# A nanobody against MraZ, swap by swap

The surface covered by this nanobody lay on MraZ, a transcriptional regulator from Acidobacteriota. It combined a glutamate-rich helix, a neighboring loop and part of a strand. All structures and binding outcomes here were computed, and none came from an experiment.

Target sequence: MFRGNHPTRIDDKGRLKVPADFKREIEDKFQNQTFYVTSFNGKEARLYPMEEWERFEAKLAALPSLNPTRQKLLNVSNYYGQVVEMDGQGRVTIPGLLREAAEIKGEVAVMGFLQYLVVRNAEHLKNEIESAPFTAEDEKTLSDLGI

Starting nanobody: QVQLVESGGGLVQPGGSLRLSCAASGSRISLTIMGWYRQAPGKQRELVAHIFISGRIEYADSVKGRFTISRDNAKNTVYLQMNSLKPEDTAVYYCNEAKTVVAVPENLDSSLETSWGQGTQVTVSS

Predicted starting complex, target first:
Amino acid sequence: MFRGNHPTRIDDKGRLKVPADFKREIEDKFQNQTFYVTSFNGKEARLYPMEEWERFEAKLAALPSLNPTRQKLLNVSNYYGQVVEMDGQGRVTIPGLLREAAEIKGEVAVMGFLQYLVVRNAEHLKNEIESAPFTAEDEKTLSDLGI
Amino acid sequence: QVQLVESGGGLVQPGGSLRLSCAASGSRISLTIMGWYRQAPGKQRELVAHIFISGRIEYADSVKGRFTISRDNAKNTVYLQMNSLKPEDTAVYYCNEAKTVVAVPENLDSSLETSWGQGTQVTVSS
């Protein structure tokens, strides 16, 4: 499971160097270094190891094909999504459509979200944390769910 | 357009082995889910094995431990090594390509994003 934050830069070709800790974890757990790079909201890139994405898709396949939430998710995740292989230098390309929508350029945060990595514009992430902080009410909500 | 050509079928005695090949063109198998299915006369087509984009593999219970799916991305070819063959393995074997898990024939309400080969006959009898 991925955790932590690794500030980095995206290059002028839209490539991101996968942090060494995450790269090592991927190499230890998965048979190849193929990702599904996508977004559910156009504000961040999600980098799923391909096996994790295939497991997620299997869950979607089990839902009724007419479920409107399933259809919305397939639309947005296909709109932004691409299968991407890590190159020989440990870099993953973020698709141009997604980079533009999420302003993934310059300084970025690469964060572990348990089963996948999230890439955010560093300034956008900082502003969101400052403007919508985790509150005591949020903490109680999670405590009521057993966390 | 995607084309899948199976080969390697034939007549074999019980306990014997065969290796099936599926040569793909018009797509890169490293970016798709490849599978083997089989159909005996008068029966529905059934899953034999999948190999996913991730390299993860699934087998039908009836062939687990006897059959091995593999792929050679450089040759754009998928293989099915069939060992310890039984008369009940007699069928036409089909290669399948699906671009997503939803399009895999076993899971879907539609096969529009999937491609089939013409099949190769495997007959196991004395």

Residues are numbered sequentially along each chain, without an antibody scheme. In the starting model, the binder's CDR1 loop reached the target's Val83, CDR2 gathered around Met50, Glu51 and Glu54, and CDR3 followed the helix to Ala61. Each variant was made by swapping binder residues in the running best, initially this design.

## Lysine 99 to arginine, glutamate 106 to aspartate, asparagine 107 to glycine, leucine 112 to aspartate

When it came to these swaps, predicted binding got worse. Only Asn107 had regularly touched the target, grazing its Ala61. The variant had no reliable pose, and the old contacts did not explain why.

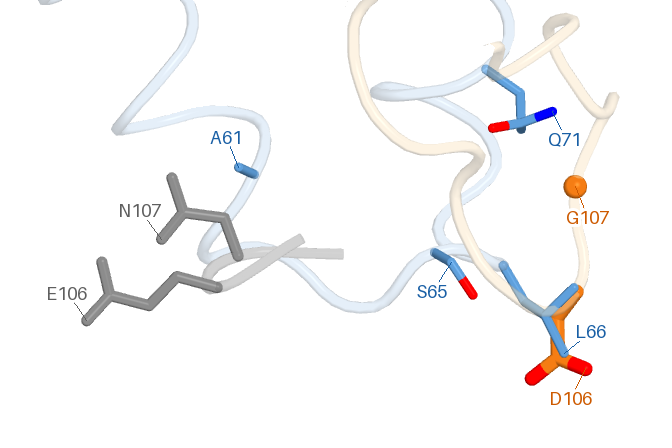
Asparagine 107 to glycine and glutamate 106 to aspartate, overlaid on the earlier pose near the target's Ala61 and Ser65, with old side chains gray, new ones orange and target residues blue. Here and below, any dashes link polar atoms that lie close in one sampled model; some don't hold up in repeat predictions, and the text doesn't count them.

## Arginine 56 to serine, valine 102 to phenylalanine

When this pair was introduced, the predicted complex was far weaker. Arg56 had rested against the target's Glu51, though near its like-charged Arg55, and Val102 against its Ala61. No dependable pose emerged, so lost reach at 56 and added bulk at 102 both remained possible causes.

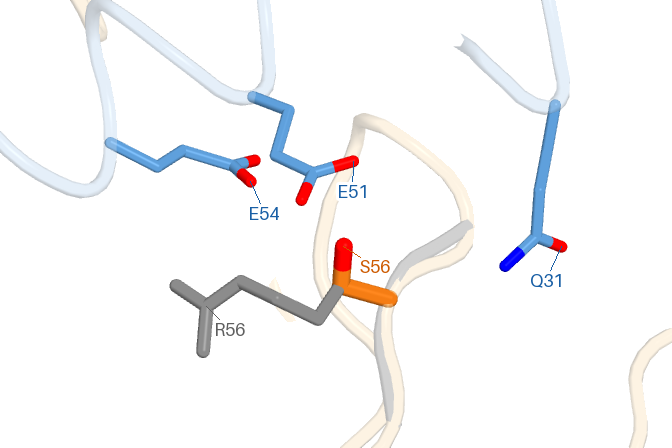
Arginine 56 to serine, overlaid on the earlier pose near the target's Gln31, Glu51 and Glu54.

## Serine 30 to alanine, isoleucine 53 to serine, serine 54 to aspartate, asparagine 107 to serine

Relative to the running best, these swaps seemed to strongly disfavor complex formation in the model. Ile53 had packed against the target's Met50 and Val83, and Ser54 had hydrogen-bonded to its Glu54; the other two positions were marginal. The new placement was uncertain, but the swaps plausibly removed hydrophobic cover and put a negative charge among glutamates.

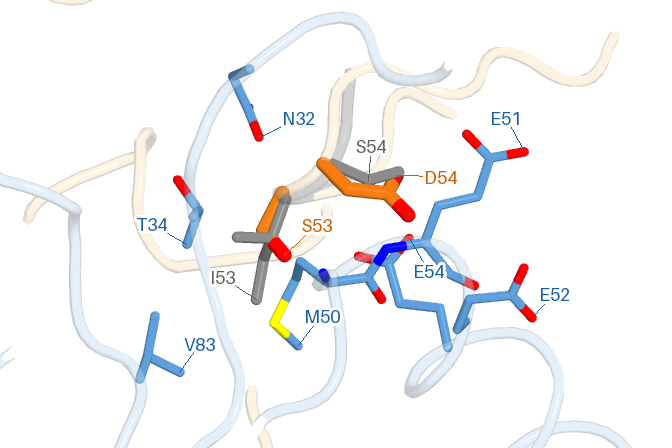
Isoleucine 53 to serine and serine 54 to aspartate, overlaid on the earlier pose near the target's Met50, Glu54 and Val83.

## Phenylalanine 52 to leucine, glycine 55 to phenylalanine, threonine 100 to glutamine, asparagine 107 to valine

The predicted binding verdict for this set was that it worsened. Phe52 had lain against the target's Glu54, while the other three barely reached the surface. Losing that ring may have mattered, but without a trustworthy pose the cause stayed open.

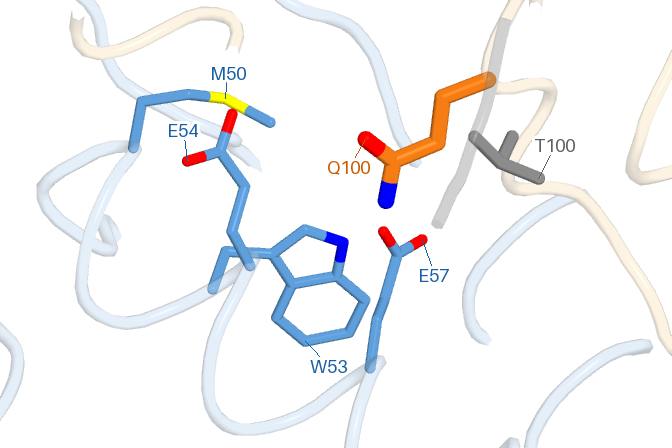
Threonine 100 to glutamine, overlaid on the earlier pose near the target's Trp53 and Glu57.

## Phenylalanine 52 to tyrosine, valine 102 to leucine

With these swaps, the binder was predicted to bind much more tightly. Tyr52 kept the contact with the target's Glu54. Where Val102 had met the target's Ala61, the longer leucine reached Glu57 and the hydrophobic Leu74. That reach was the likelier explanation, although neither swap was tested alone. This became the running best.

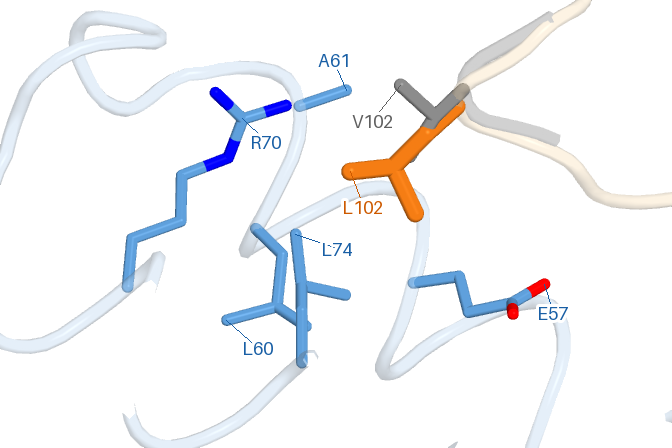
Valine 102 to leucine beside the target's Glu57, Ala61 and Leu74.

## Glycine 55 to leucine, threonine 100 to tyrosine

In predicted binding, this pair made the binder far inferior to the running best. Both positions had only grazed the surface. Now Leu55 met the target's Gln31, while Tyr100 packed against its Tyr36, Met50 and Trp53 and hydrogen-bonded to Glu57. However, the pose shifted, and the binder's Ser54 and Val101 lost backbone hydrogen bonds. The large ring may have gained contacts by displacing the binder.

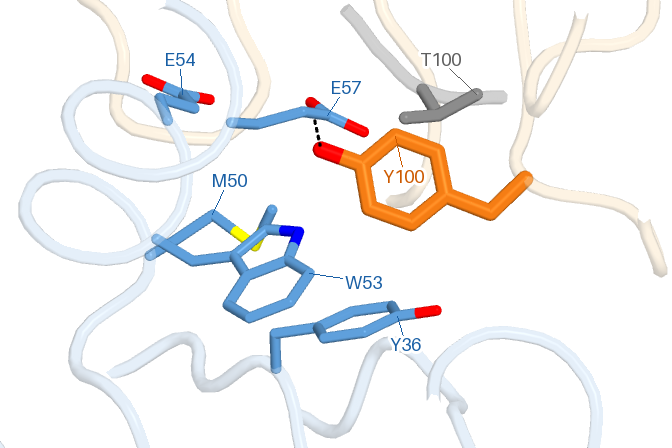
Threonine 100 to tyrosine near the target's Tyr36, Trp53 and Glu57, with the old binder overlaid on the new pose.

## Tyrosine 52 to arginine, isoleucine 53 to tyrosine

For these swaps, predicted binding got much worse, and no convincing pose remained. Arginine might seem a natural partner for the target's Glu54, but it replaced a ring packed there. Tyrosine may also have fitted poorly where Ile53 had covered the target's Met50 and Val83.

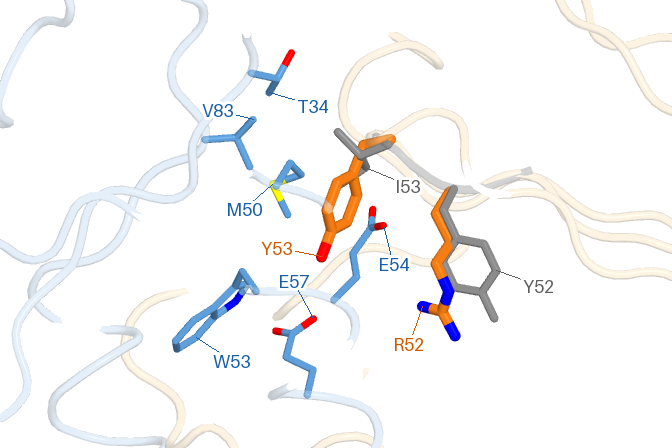
Isoleucine 53 to tyrosine and tyrosine 52 to arginine, overlaid on the earlier pose near the target's Met50, Glu54 and Val83.

## Serine 30 to asparagine, tyrosine 52 to isoleucine, threonine 100 to proline, valine 101 to alanine

Once these were introduced, the modelled complex was far weaker and its arrangement unclear. Val101 had packed along the target's Glu54, Glu57 and Ala58, with a backbone hydrogen bond to Glu57. Alanine offered less surface, proline could have bent the loop, and the ring at 52 was gone too.

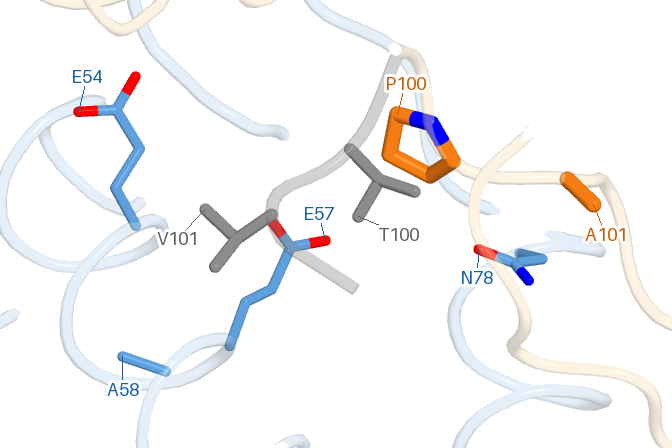
Valine 101 to alanine and threonine 100 to proline, overlaid on the earlier pose near the target's Glu54, Glu57 and Ala58.

## Serine 54 to aspartate, leucine 102 to histidine

Against the running best, this pair was predicted to strongly disfavor complex formation. No pose was dependable. Aspartate probably faced repulsion where Ser54 had bonded to the target's Glu54, and polar histidine may have suited the target's Leu74 less than leucine had.

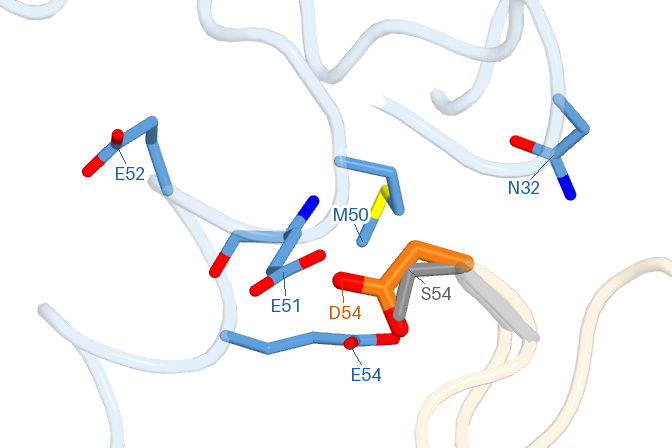
Serine 54 to aspartate, overlaid on the earlier pose near the target's Glu51 and Glu54.

## Leucine 31 to phenylalanine, glycine 55 to leucine

The computed verdict here was improved binding. Phe31 kept leucine's contact with the target's Val83 and extended to Glu85. Leu55 packed against the target's Gln31 and Asn32, which glycine had only brushed, and made a backbone hydrogen bond to Gln31. Together these apparently outweighed Ser54's lost backbone bond to the target's Asn32, and suggested that Tyr100 had been the earlier liability. Both swaps were carried forward.

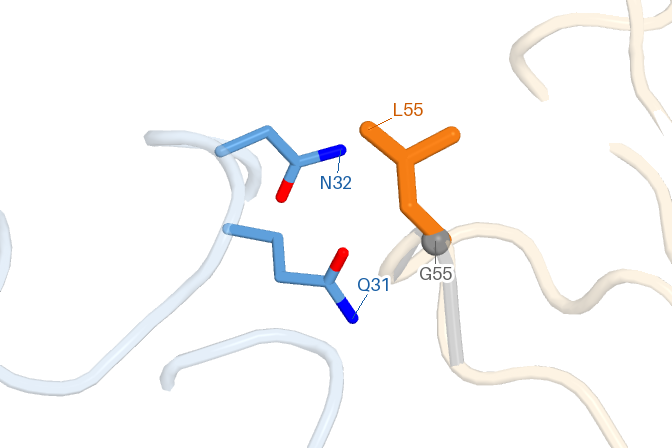
Glycine 55 to leucine beside the target's Gln31 and Asn32.

## Serine 54 to threonine, leucine 55 to glycine

With this pair, the binder appeared in the model to bind far less tightly, with no reliable pose. Glycine gave up leucine's packing on the target's loop. Threonine kept a hydroxyl, but its extra methyl may have crowded the spot by the target's Met50, Glu51 and Glu54.

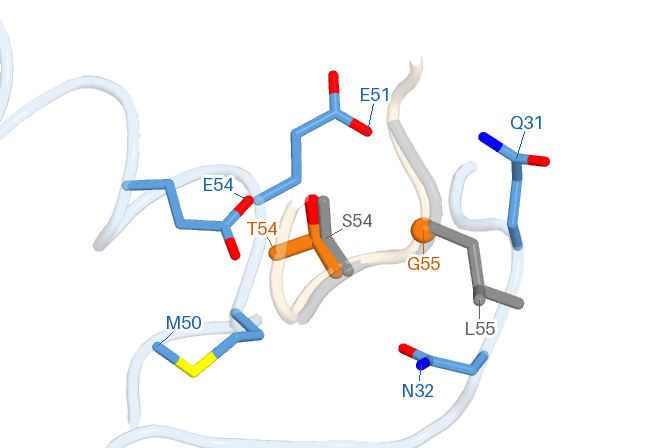
Serine 54 to threonine and leucine 55 to glycine, overlaid on the earlier pose near the target's Gln31, Asn32 and Glu54.

## Isoleucine 53 to phenylalanine, serine 54 to proline, leucine 55 to isoleucine, leucine 102 to threonine

These swaps left the binder far inferior in predicted binding, and its position unresolved. All four residues had contacted the target. Proline lacks both the hydroxyl and the backbone NH that serine could offer the target's Glu54, making it one suspect among several.

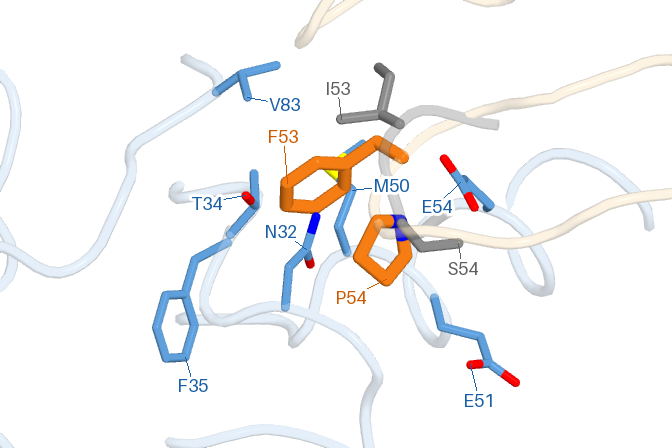
Isoleucine 53 to phenylalanine and serine 54 to proline, overlaid on the earlier pose near the target's Met50, Glu54 and Val83.

## Leucine 55 to serine, valine 101 to tyrosine

When it came to this pair, predicted binding got much worse. Ser55 hydrogen-bonded to the target's Asn32 but surrendered leucine's contacts with Gln31. Tyr101 kept the backbone bond to the target's Glu57 while trading Glu54 for Ala61. The binder's Arg56 gained a salt bridge to the target's Glu54, yet the added polar contacts apparently could not replace the lost packing.

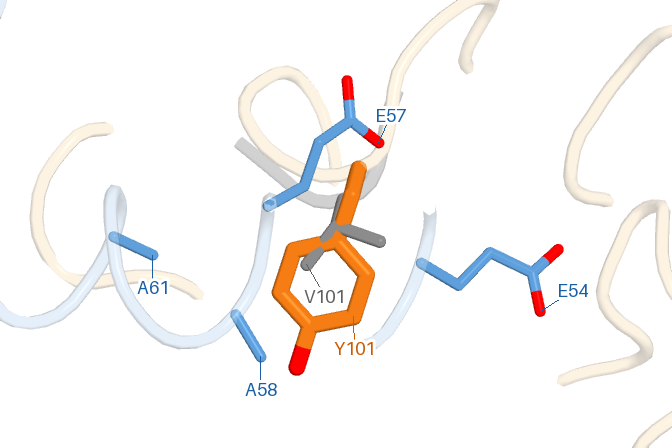
Valine 101 to tyrosine along the target's Glu54, Glu57, Ala58 and Ala61.

## Tyrosine 52 to phenylalanine, arginine 56 to lysine, isoleucine 57 to leucine, threonine 100 to serine

When this set was introduced, the predicted complex was tighter. Phe52 still lay against the target's Glu54, position 57 stayed off the interface, and Ser100 grazed the target's Glu57 as threonine had. Lys56 no longer sat near the target's Arg55, perhaps easing repulsion, though the contacts explained little else. All four swaps entered the running best.

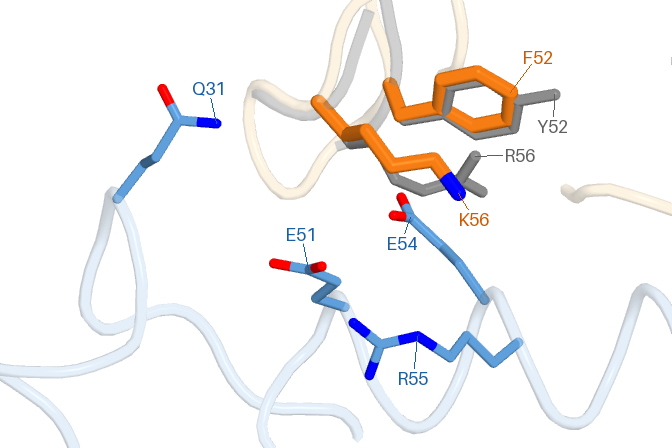
Arginine 56 to lysine and tyrosine 52 to phenylalanine near the target's Glu51, Glu54 and Arg55.

## Phenylalanine 52 to histidine, leucine 102 to tyrosine

Relative to the running best, these swaps seemed to strongly disfavor the modelled complex. His52 still touched the target's Glu54. Leu102 by then lay against the target's Leu60, Ala61 and Leu74; tyrosine kept these and added Glu57. However, the binder's Val101 lost its backbone bond and much of its packing, suggesting that the ring pried its neighbor off the helix.

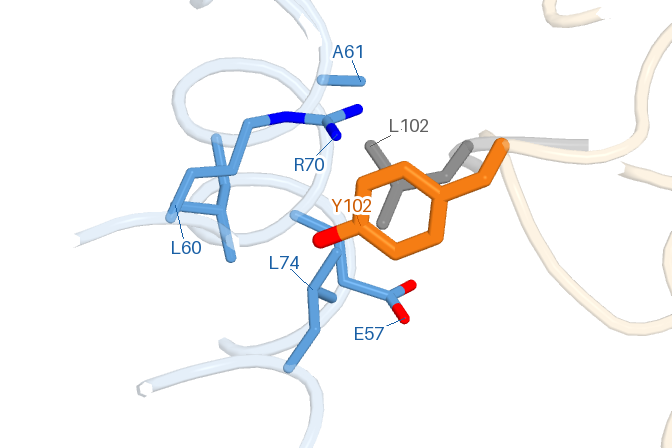
Leucine 102 to tyrosine beside the target's Leu60, Ala61 and Leu74.

## Phenylalanine 31 to leucine, leucine 55 to glycine, leucine 102 to valine, asparagine 107 to lysine

The predicted verdict for these swaps was sharply worsened binding. Leu31 lost the target's Glu85, Gly55 barely met its loop, Val102 fell short of its Leu60, and Lys107 left its Ala61. The binder's Asp109 also lost a salt bridge to the target's Arg70. Ser54's restored bond to the target's Asn32 apparently could not compensate.

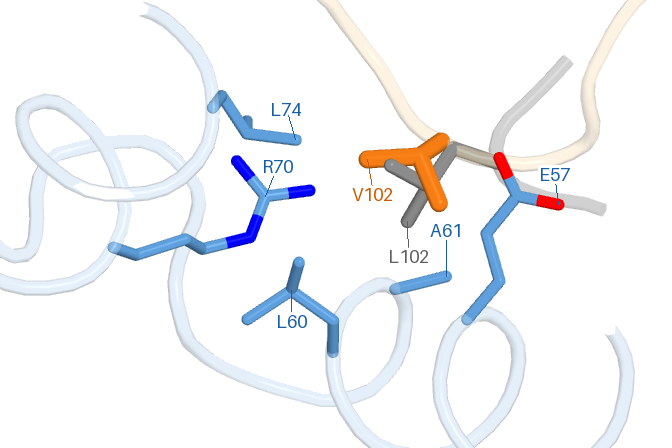
Leucine 102 to valine beside the target's Leu60, Ala61 and Leu74.

## Isoleucine 29 to valine, leucine 55 to glycine, leucine 102 to isoleucine, asparagine 107 to glycine

With these swaps, the binder was expected to bind far less tightly. Position 29 stayed off the interface, while the glycines gave up packing on the target's loop and Ala61. Ser54 regained its bond to the target's Asn32, but Asp109 lost its salt bridge. Ile102, although leucine's isomer, missed the target's Leu60, suggesting that branching mattered as well as size.

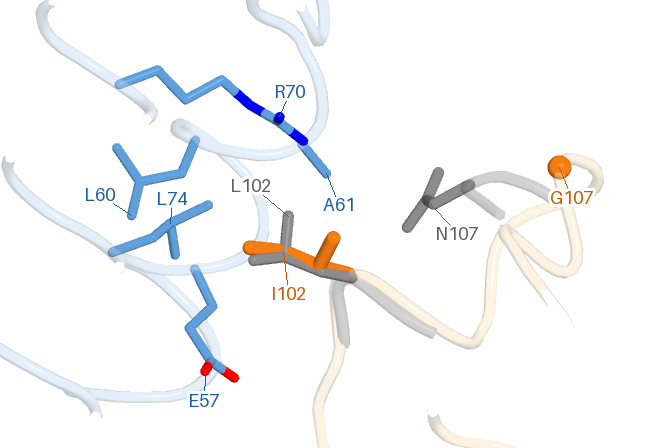
Leucine 102 to isoleucine and asparagine 107 to glycine near the target's Leu60, Ala61 and Leu74.

## What the target wanted

The best design differed from the start by Phe31, Leu55, Lys56, Leu57, Ser100 and Leu102. Its predicted binding was far better, with a confidently modelled interface.

Final nanobody: QVQLVESGGGLVQPGGSLRLSCAASGSRISFTIMGWYRQAPGKQRELVAHIFISLKLEYADSVKGRFTISRDNAKNTVYLQMNSLKPEDTAVYYCNEAKSVLAVPENLDSSLETSWGQGTQVTVSS

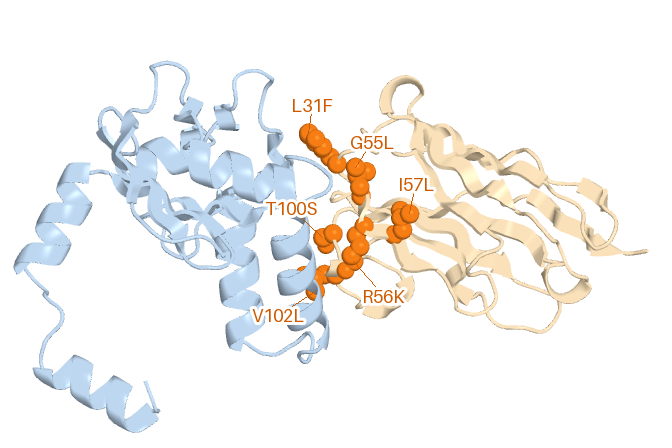
The final complex, with the target pale blue, the binder pale orange and side chains that differ from the start as orange spheres.

Because swaps always came in groups, preferences at single positions remained inferences. In CDR2, the predictions favored phenylalanine or tyrosine at 52 against the target's Glu54, isoleucine at 53 over its Met50 and Val83, a small hydrogen-bonding serine at 54, and leucine at 55 against its Gln31 and Asn32.

In CDR3, they favored compact Val101 on the helix, Leu102 reaching the target's Leu60, Ala61 and Leu74, and Asn107 beside its Ala61. At the edges, Phe31 covered the target's Val83 and Glu85, while the binder's Arg28 and Asp109 formed salt bridges with the target's Glu85 and Arg70, respectively.

The predictions argued against replacing Ile53 or Ser54, putting negative charge beside the target's glutamates, stripping Leu55 back to glycine, and placing aromatic rings at 100 to 102. Overall, they favored well-fitted hydrophobic side chains that preserved the backbone hydrogen bonds to the target's helix.